Designing a minibinder for an SCP2 sterol-binding domain

How can a small helical protein cover a surface where oily side chains lie among charged ones? Burying methionine, leucine and valine is generally favorable, but the arginines and acids beside them need water or a polar partner. This is the problem posed by a largely helical site on the SCP2 sterol-binding domain-containing protein from Actinomycetes bacterium.

Target sequence: MLLERAQAVTPDSVEAFFEELASRGHEPLLRKATGSARFDVGDGKRTERWSVTIDKGDIRVSRKNAAADCVVRADKASFERAVVGDLNLMAAVLRGEVVVEGDPRLLVVIQRLFPRPSGRRPRRKSSGSARKPK

Starting binder: DVLEEYIDILLKSKSLEEYVKNQIELYKKYGLSPQRVRFLEVILEAIRSGDFSDEENKEILDQLYDKFKKKGDRAKKFIKILGQ

Folding the sequences together gives this model.
């Protein structure tokens, strides 16, 4: 079942981010990583929790409130910007906007799941490849 | 006072490593969160070990500076809010 009820509306970009991670299943950038992270995303009234388990690049996502090696706490507005590439997660952590508890080395790995301001492709030698419209 | 020193560190730091090192010193100086000090110390070691590419370091530092680059002196006031 596609996200068809969203119909050009993205009512929850945080949910879309984690659903894409779950459907991706394997992330080569995390091939050497094993651990768990929980993202606690709050809007001042309630907290949504997303647990991400990484096993040598294999990603699982659940909504369980599980203990994790690394816990990332953010308000929803900030996290929405992070998942669309408008906010660098590490910069937000370093200025105290996003709080991280637990294993900081895992954060270094996990932050690569997030898109960067220049889009989602890793930077390589400028190949000059042009994106084709669809 | 702490916020003013936080802003001064942001303006003086020329690399991500320097920024993180200065942040650790700030937190220790004012007896702020020991948990965050331990966090920053691990991040500092990750930077020194090359776990962040030069491009990642620059991108992170640029986002830390973002409001200053666009607003000059008024950015100081907005960073007070961010440094809470």
């Amino acid at each position: 079942m596609l996200l068809e009820r969203a119909q050009a509306v993205t009512p929850d970009s945080v949910e879309a981010f984690f659903e894409e991670l779950a459907s991706r299943g394997h992330e080569p950038l995390l091939r050497k990583a094993t651990g768990s992270a929980r993202f606690d995303v709050g809007d001042g009234k309630r907290t949504e929790r997303w647990s991400v388990t990484i096993d040598k690049g294999d990603i699982r996502v659940s909504r369980k409130n599980a203990a994790a090696d690394c816990v990332v706490r953010a308000d929803k507005a900030s996290f929405e910007r992070a998942v669309v590439g408008d906010l660098n997660l590490m910069a937000a952590v370093l200025r105290g906007e996003v709080v991280v508890e637990g294993d900081p080395r895992l954060l270094v790995v996990i932050q690569r799941l997030f898109p960067r301001p220049s889009g989602r492709r890793p930077r390589r030698k400028s190949s000059g490849s042009a994106r084709k419209p669809k | 006072d702490v916020l003013e020193e936080y802003i001064d560190i942001l303006l003086k730091s020329k690399s991500l490593e320097e920024y993180v090192k200065n942040q650790i010193e700030l937190y220790k100086k004012y007896g702020l969160s020991p948990q965050r000090v331990r966090f920053l110390e691990v991040i500092l070691e990750a930077i020194r070990s090359g776990d962040f590419s030069d491009e990642e370091n620059k991108e992170i530092l640029d986002q830390l500076y973002d409001k200053f680059k666009k607003k000059g002196d008024r950015a100081k006031k907005f960073i007070k809010i961010l440094g809470q």

Every structure and outcome here is computed rather than measured. Each trial makes replacements in the incumbent, the best design so far, and is judged against it. Target residues are always introduced as such; all others belong to the binder.

Problem 1. How does the starting design respond to Y19D+I60V, in helices 2 and 4?

Solution. The variant underperforms in silico. Y19 grazes target L94 and R95, whereas aspartate finds no lasting partner. The smaller V60 still meets target M90 and A91, and I43 reaches that methionine too, but Q63 loses its hydrogen bond to the backbone of target D86. Either replacement may cost nonpolar burial.

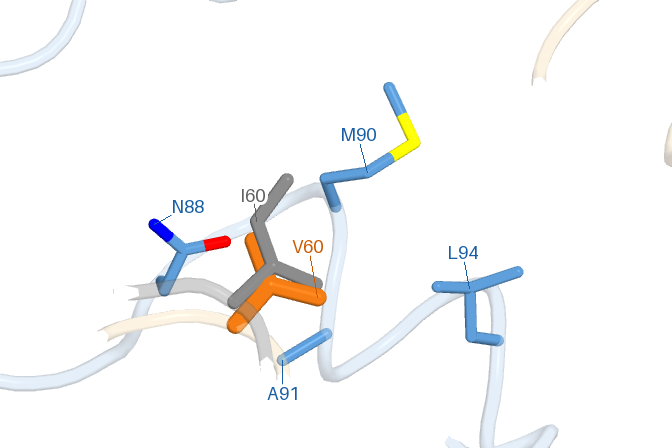
I60V near target N88, M90, A91 and L94, with the old side chain gray, the new one orange and target residues blue. Here and below, any dashes link polar atoms that lie close in one sampled model; some don't hold up in repeat predictions, and the text doesn't count them.

Problem 2. What comes of L64I+K77M, in helices 4 and 5?

Solution. This pair outperforms the start in silico and becomes the incumbent. The binder shifts, and position 64 moves from target A91 to target L94. K77 has no stable contact, but M77 lies against target R95, plausibly because methionine can cover an arginine's hydrocarbon stem without repelling its charge. I43, F52 and I60 gain contacts with target M90, Q111 and N88, respectively, while E56 gives up its salt bridge to target R112. Neither replacement can be credited alone.

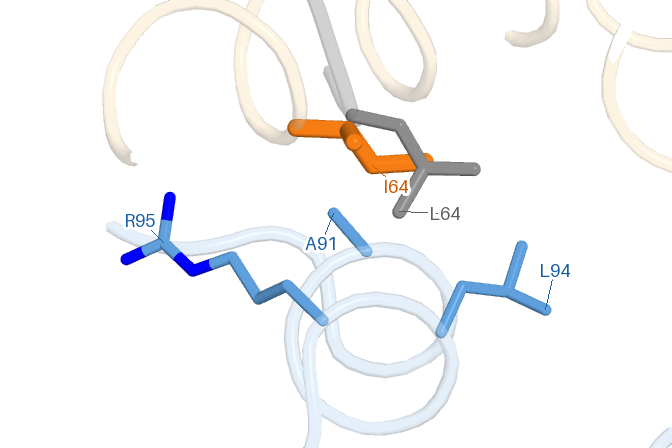
L64I beside target A91, L94 and R95.

Problem 3. Does E56A+K67R, both in helix 4, make a difference?

Solution. The prediction is about level, so the incumbent stays. E56, now paired with target R116, becomes an alanine that only brushes it. R67 inherits lysine's mixed surroundings: a salt bridge to target E97 and a like charge at target R95. The bridge from position 56 appears dispensable.

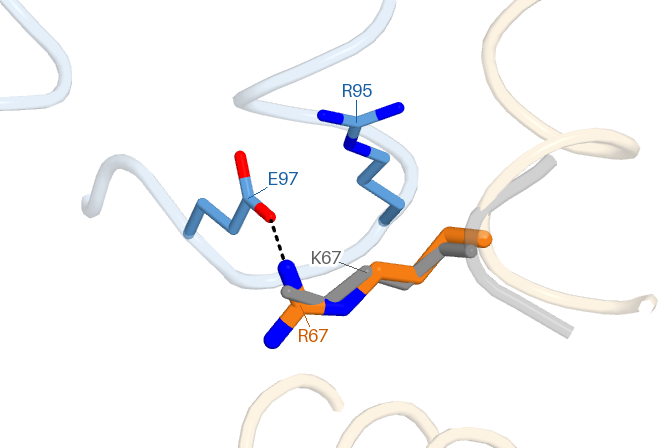
K67R with target R95 and E97.

Problem 4. What happens with K67E+K69S in helix 4?

Solution. In silico, it roughly ties the incumbent and is set aside. E67 forms salt bridges with target R81 and R95, but now faces a like charge at target E97. Position 69 has no lasting contact either way. Reversing the charge seems to exchange one compromise for another.

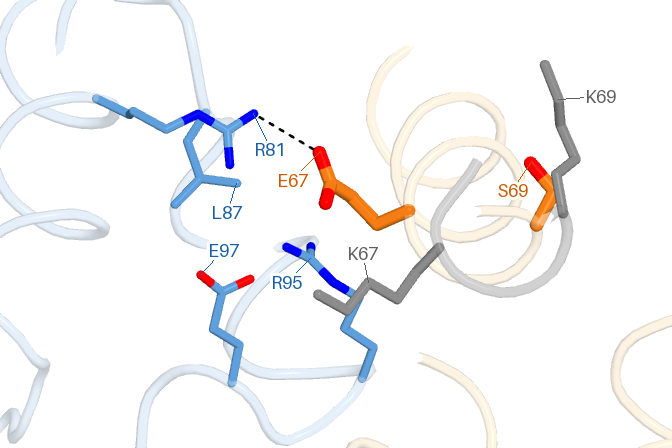
K67E+K69S, shown with target R81, L87, R95 and E97.

Problem 5. How does F52Q+I64F, in helix 4 and the loop before it, fare?

Solution. It underperforms the incumbent in silico. The loop residue F52 rests on target M90 and Q111, while glutamine only skims target V108, Q111 and R112. F64 keeps target L94 and adds target R95. Removing an oily partner from the methionine is a likely cost, though the bulkier residue at 64 may contribute.

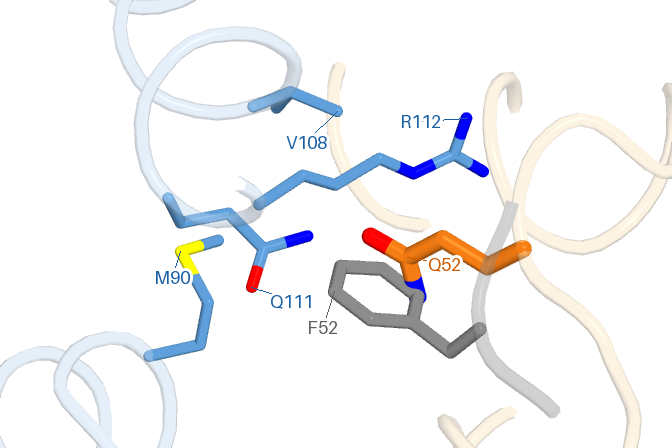
F52Q among target M90, V108, Q111 and R112.

Problem 6. What follows from Y6W+Q84L, in helix 1 and at the C terminus?

Solution. The design underperforms in silico. Neither residue at position 6 engages the target steadily. Q84 hydrogen-bonds to the backbone of target G96 and leans on target V99; leucine, which has no side-chain amide, does neither. Releasing the tail may outweigh new hydrogen bonds from Y19 and Q23 to the backbone of target L94.

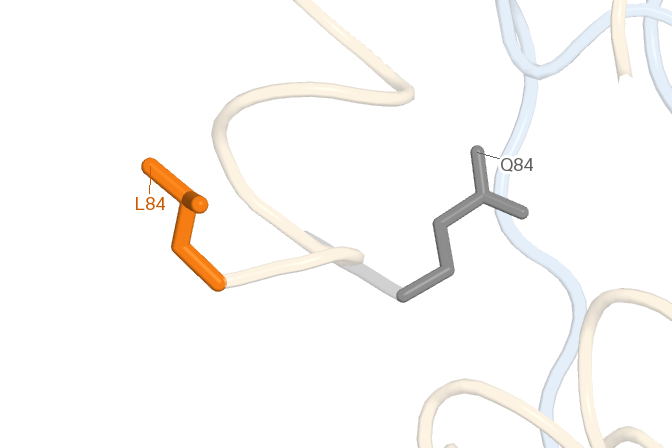
Q84L, with the old binder laid onto the new pose and no target residue near enough to draw.

Problem 7. Where does V42L+E59F, in helices 3 and 4, leave the design?

Solution. Its computed standing hardly moves, and the incumbent remains. V42 touches target P104 and R105, but leucine keeps only the proline. F59 retains glutamate's contact with target P117 and adds target R116. Gains and losses may simply balance.

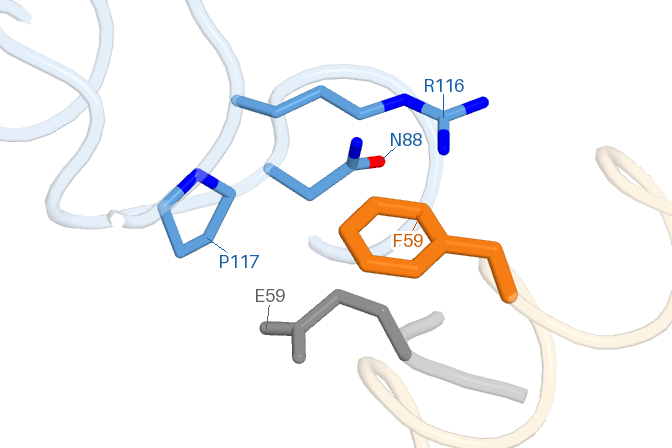
E59F near target N88, R116 and P117.

Problem 8. What is the effect of I43L+Q84H, in helix 3 and the tail?

Solution. In silico, the pair underperforms. Position 43 still meets target M90, but histidine reproduces neither of glutamine's contacts with target G96 and V99. A46, F52 and I60 each shed a contact too. Histidine can form hydrogen bonds, so the tail may depend on glutamine's particular reach and flexibility.

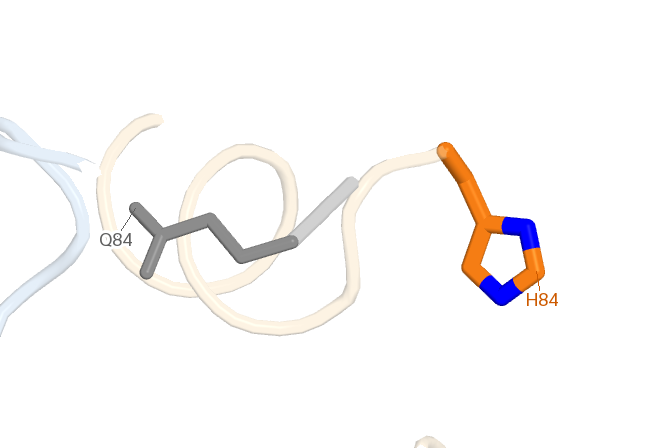
Q84H, with the earlier binder overlaid on the new pose and no target residue within drawing range.

Problem 9. How does I43T+F52M, in helix 3 and the following loop, compare?

Solution. It about matches the incumbent in silico and is not kept. Threonine largely withdraws from target M90, while M52 stays on it and trades target Q111 for target V108. F39 also reaches target M90. Set beside the glutamine trial, this suggests that nonpolar bulk matters more at 52 than an aromatic ring.

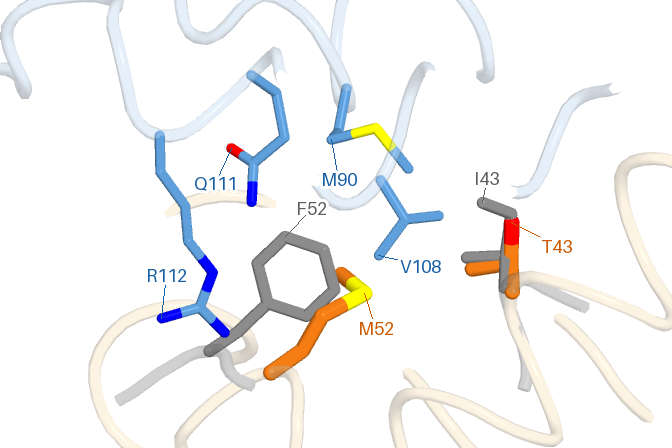
I43T+F52M with target M90, V108, Q111 and R112.

Problem 10. What do the two tyrosines of I60Y+Q84Y do in helix 4 and the tail?

Solution. This variant underperforms by a wide margin in silico. I60 nestles against target N88, M90 and A91; tyrosine leaves the alanine and hydrogen-bonds to target Q111. Both I43 and F52 lose target M90, as though the large ring disrupts the cluster around it. Y84 also lets go of target G96 and V99, so the damage may be shared.

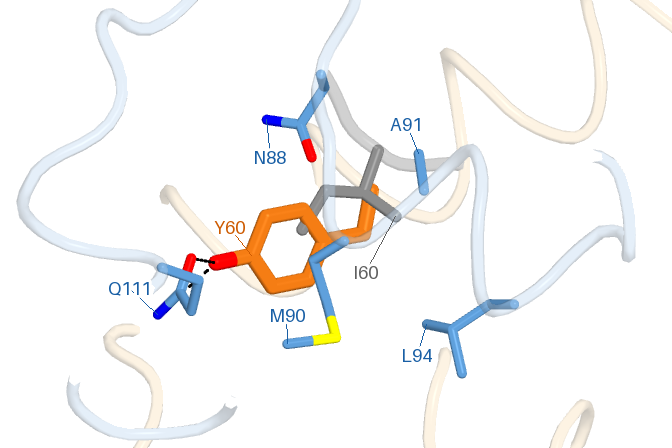
I60Y amid target N88, M90, A91, L94 and Q111.

Problem 11. What results from Y6I+E56R, in helices 1 and 4?

Solution. The result underperforms in silico. Position 6 again has no lasting contact. R56 still lies against target R116, but a salt bridge has become a meeting of positive charges. Repulsion is a reasonable explanation, although an effect of Y6I on the binder's own fold cannot be excluded.

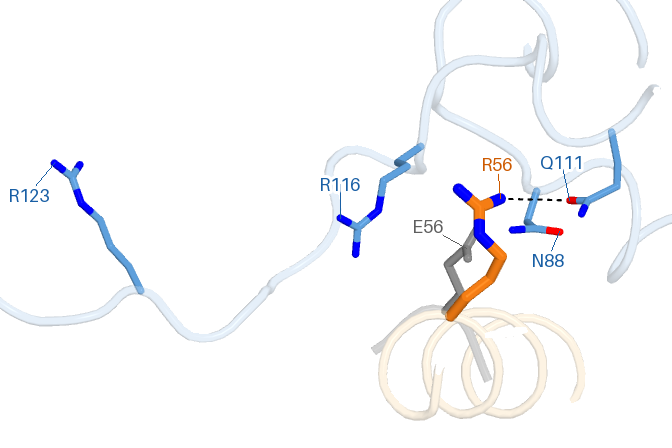
E56R near target N88, Q111, R116 and R123.

Problem 12. How does the design respond to F39L+E56Q, in helices 3 and 4?

Solution. It outperforms the incumbent in silico, and both replacements carry forward. Like phenylalanine, L39 touches target V93 and P104, but it exchanges target L107 for target V100. Q56 stays against target R116 without the salt bridge. Elsewhere, V20 gains target L94 and I64 gains target R95. The smaller leucine may seat more comfortably on this nonpolar patch, but the trial does not separate the two replacements.

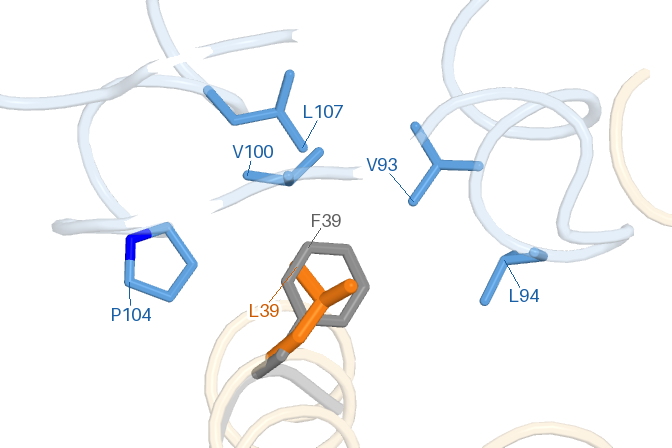
F39L with target V93, L94, V100, P104 and L107.

Problem 13. What does D51E+K67E, in a loop and helix 4, change?

Solution. The computed outcome is much the same, and the incumbent stands. Position 51 swaps contact with target V108 for a salt bridge to target R112. Position 67 switches its bridge from target E97 to target R81, while Q63 and M77 lose contacts with target R95. The new charge pairs bring no evident net benefit, perhaps because water competes for them.

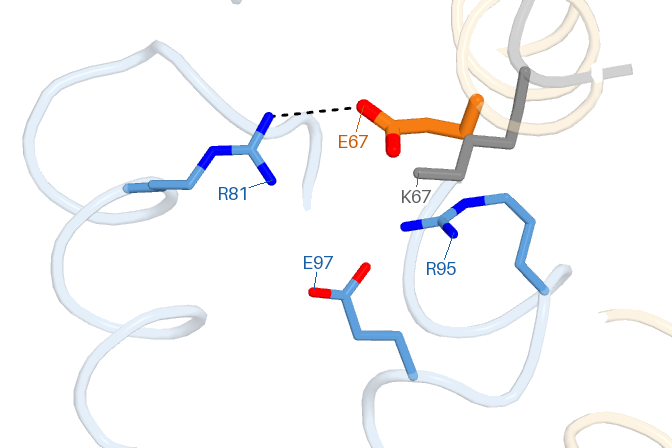
K67E beside target R81, R95 and E97.

Problem 14. How does D62A+K67R, within helix 4, turn out?

Solution. The two designs are about even in silico, so nothing carries forward. Position 62 has no steady partner before or after. Arginine repeats lysine's bridge to target E97 and its closeness to target R95, leaving the interface chemistry essentially intact.

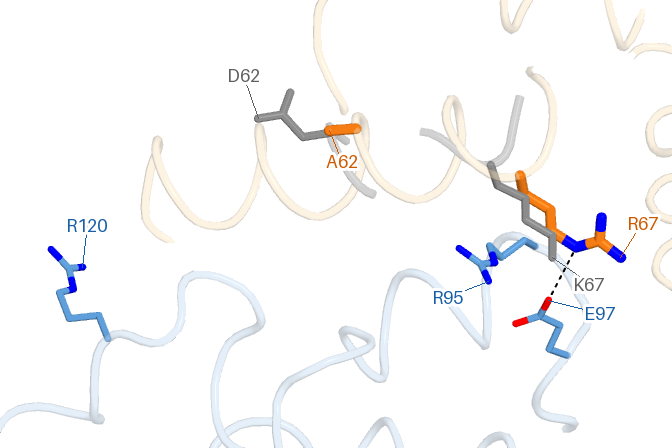
D62A+K67R, shown with target R95, E97 and R120.

Problem 15. What comes of L16F+D66E, in helices 2 and 4?

Solution. This trial is a near tie in silico and is not adopted. F16 settles on target L94, which leucine only grazes, and E66 makes a salt bridge to target R95 that aspartate lacks. However, V20 and R36 lose contacts with target L94, and I64 with target R95. The new contacts appear to substitute for old ones.

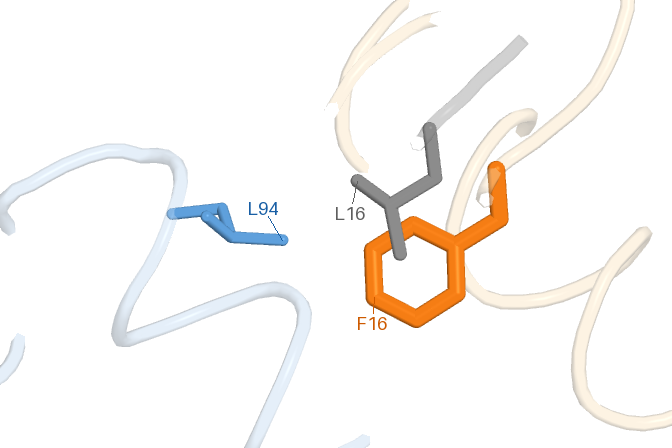
L16F next to target L94.

Problem 16. Does L40N+V42T, both in helix 3, alter the prediction?

Solution. Hardly at all, and the incumbent is retained. Position 40 only brushes target L94 in either form. Threonine, branched like valine, preserves the contacts with target P104 and R105. These positions seem to tolerate some polarity.

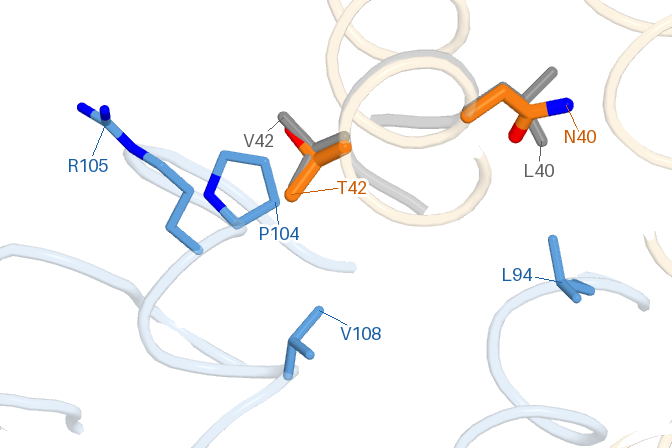
L40N+V42T with target L94, P104, R105 and V108.

Problem 17. How does A46R+I60T, in helices 3 and 4, fare?

Solution. The pair underperforms in silico. R46 keeps alanine's contact with target V108, and T60 keeps target N88, M90 and A91, adding a hydrogen bond to the asparagine. These local contacts do not explain the result. Farther along helix 4, Q63 and I64 lose contacts with target R95 and K67 loses its bridge to target E97, hinting that the helix sits less well.

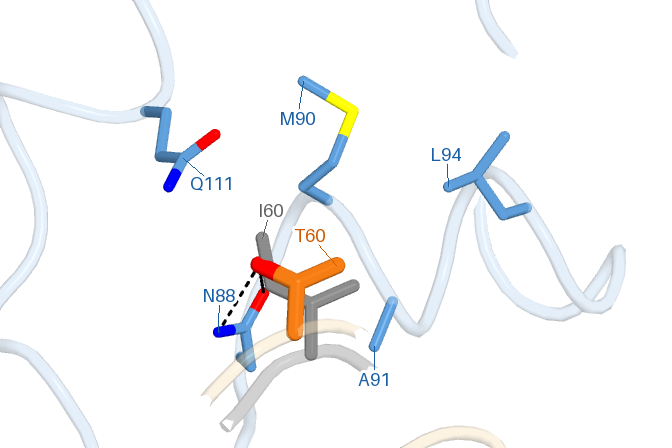
I60T among target N88, M90, A91, L94 and Q111.

The best design overall comes from trial 12. It carries F39L+E56Q+L64I+K77M, far outperforms the start in silico, and has a confidently predicted interface.

Final binder: DVLEEYIDILLKSKSLEEYVKNQIELYKKYGLSPQRVRLLEVILEAIRSGDFSDEQNKEILDQIYDKFKKKGDRAKMFIKILGQ

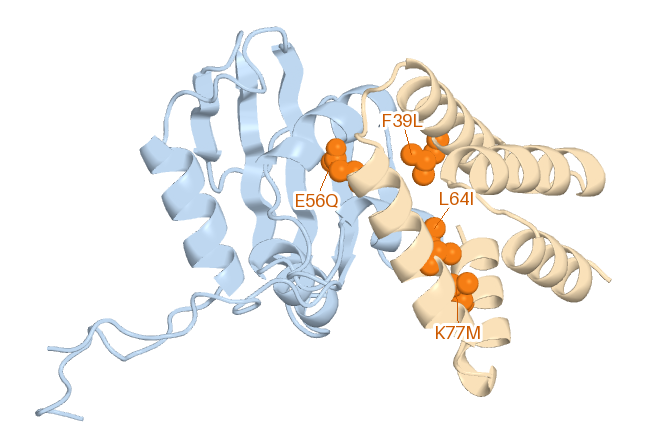
The whole final complex, with the target pale blue, the binder pale orange and side chains that differ from the start as orange spheres.

The predictions favor a nonpolar center of moderately sized side chains: L39 on target V93, V100 and P104; I43, F52 and I60 around target M90; V20 and I64 on target L94; and M77 along target R95. Around it, R36, Q63 and Q84 supply hydrogen bonds to the target backbone. Position 56 does well with neutral glutamine, position 52 accepts methionine, and position 67 takes either charge. Additional salt bridges show no clear advantage.

Because the replacements come in pairs, each preference remains an inference. With that caution, the predictions favor avoiding a positive charge at 56 opposite target R116, keeping position 52 large and nonpolar, and preserving isoleucine at 60 and glutamine at 84, where every trial with a replacement underperforms in silico.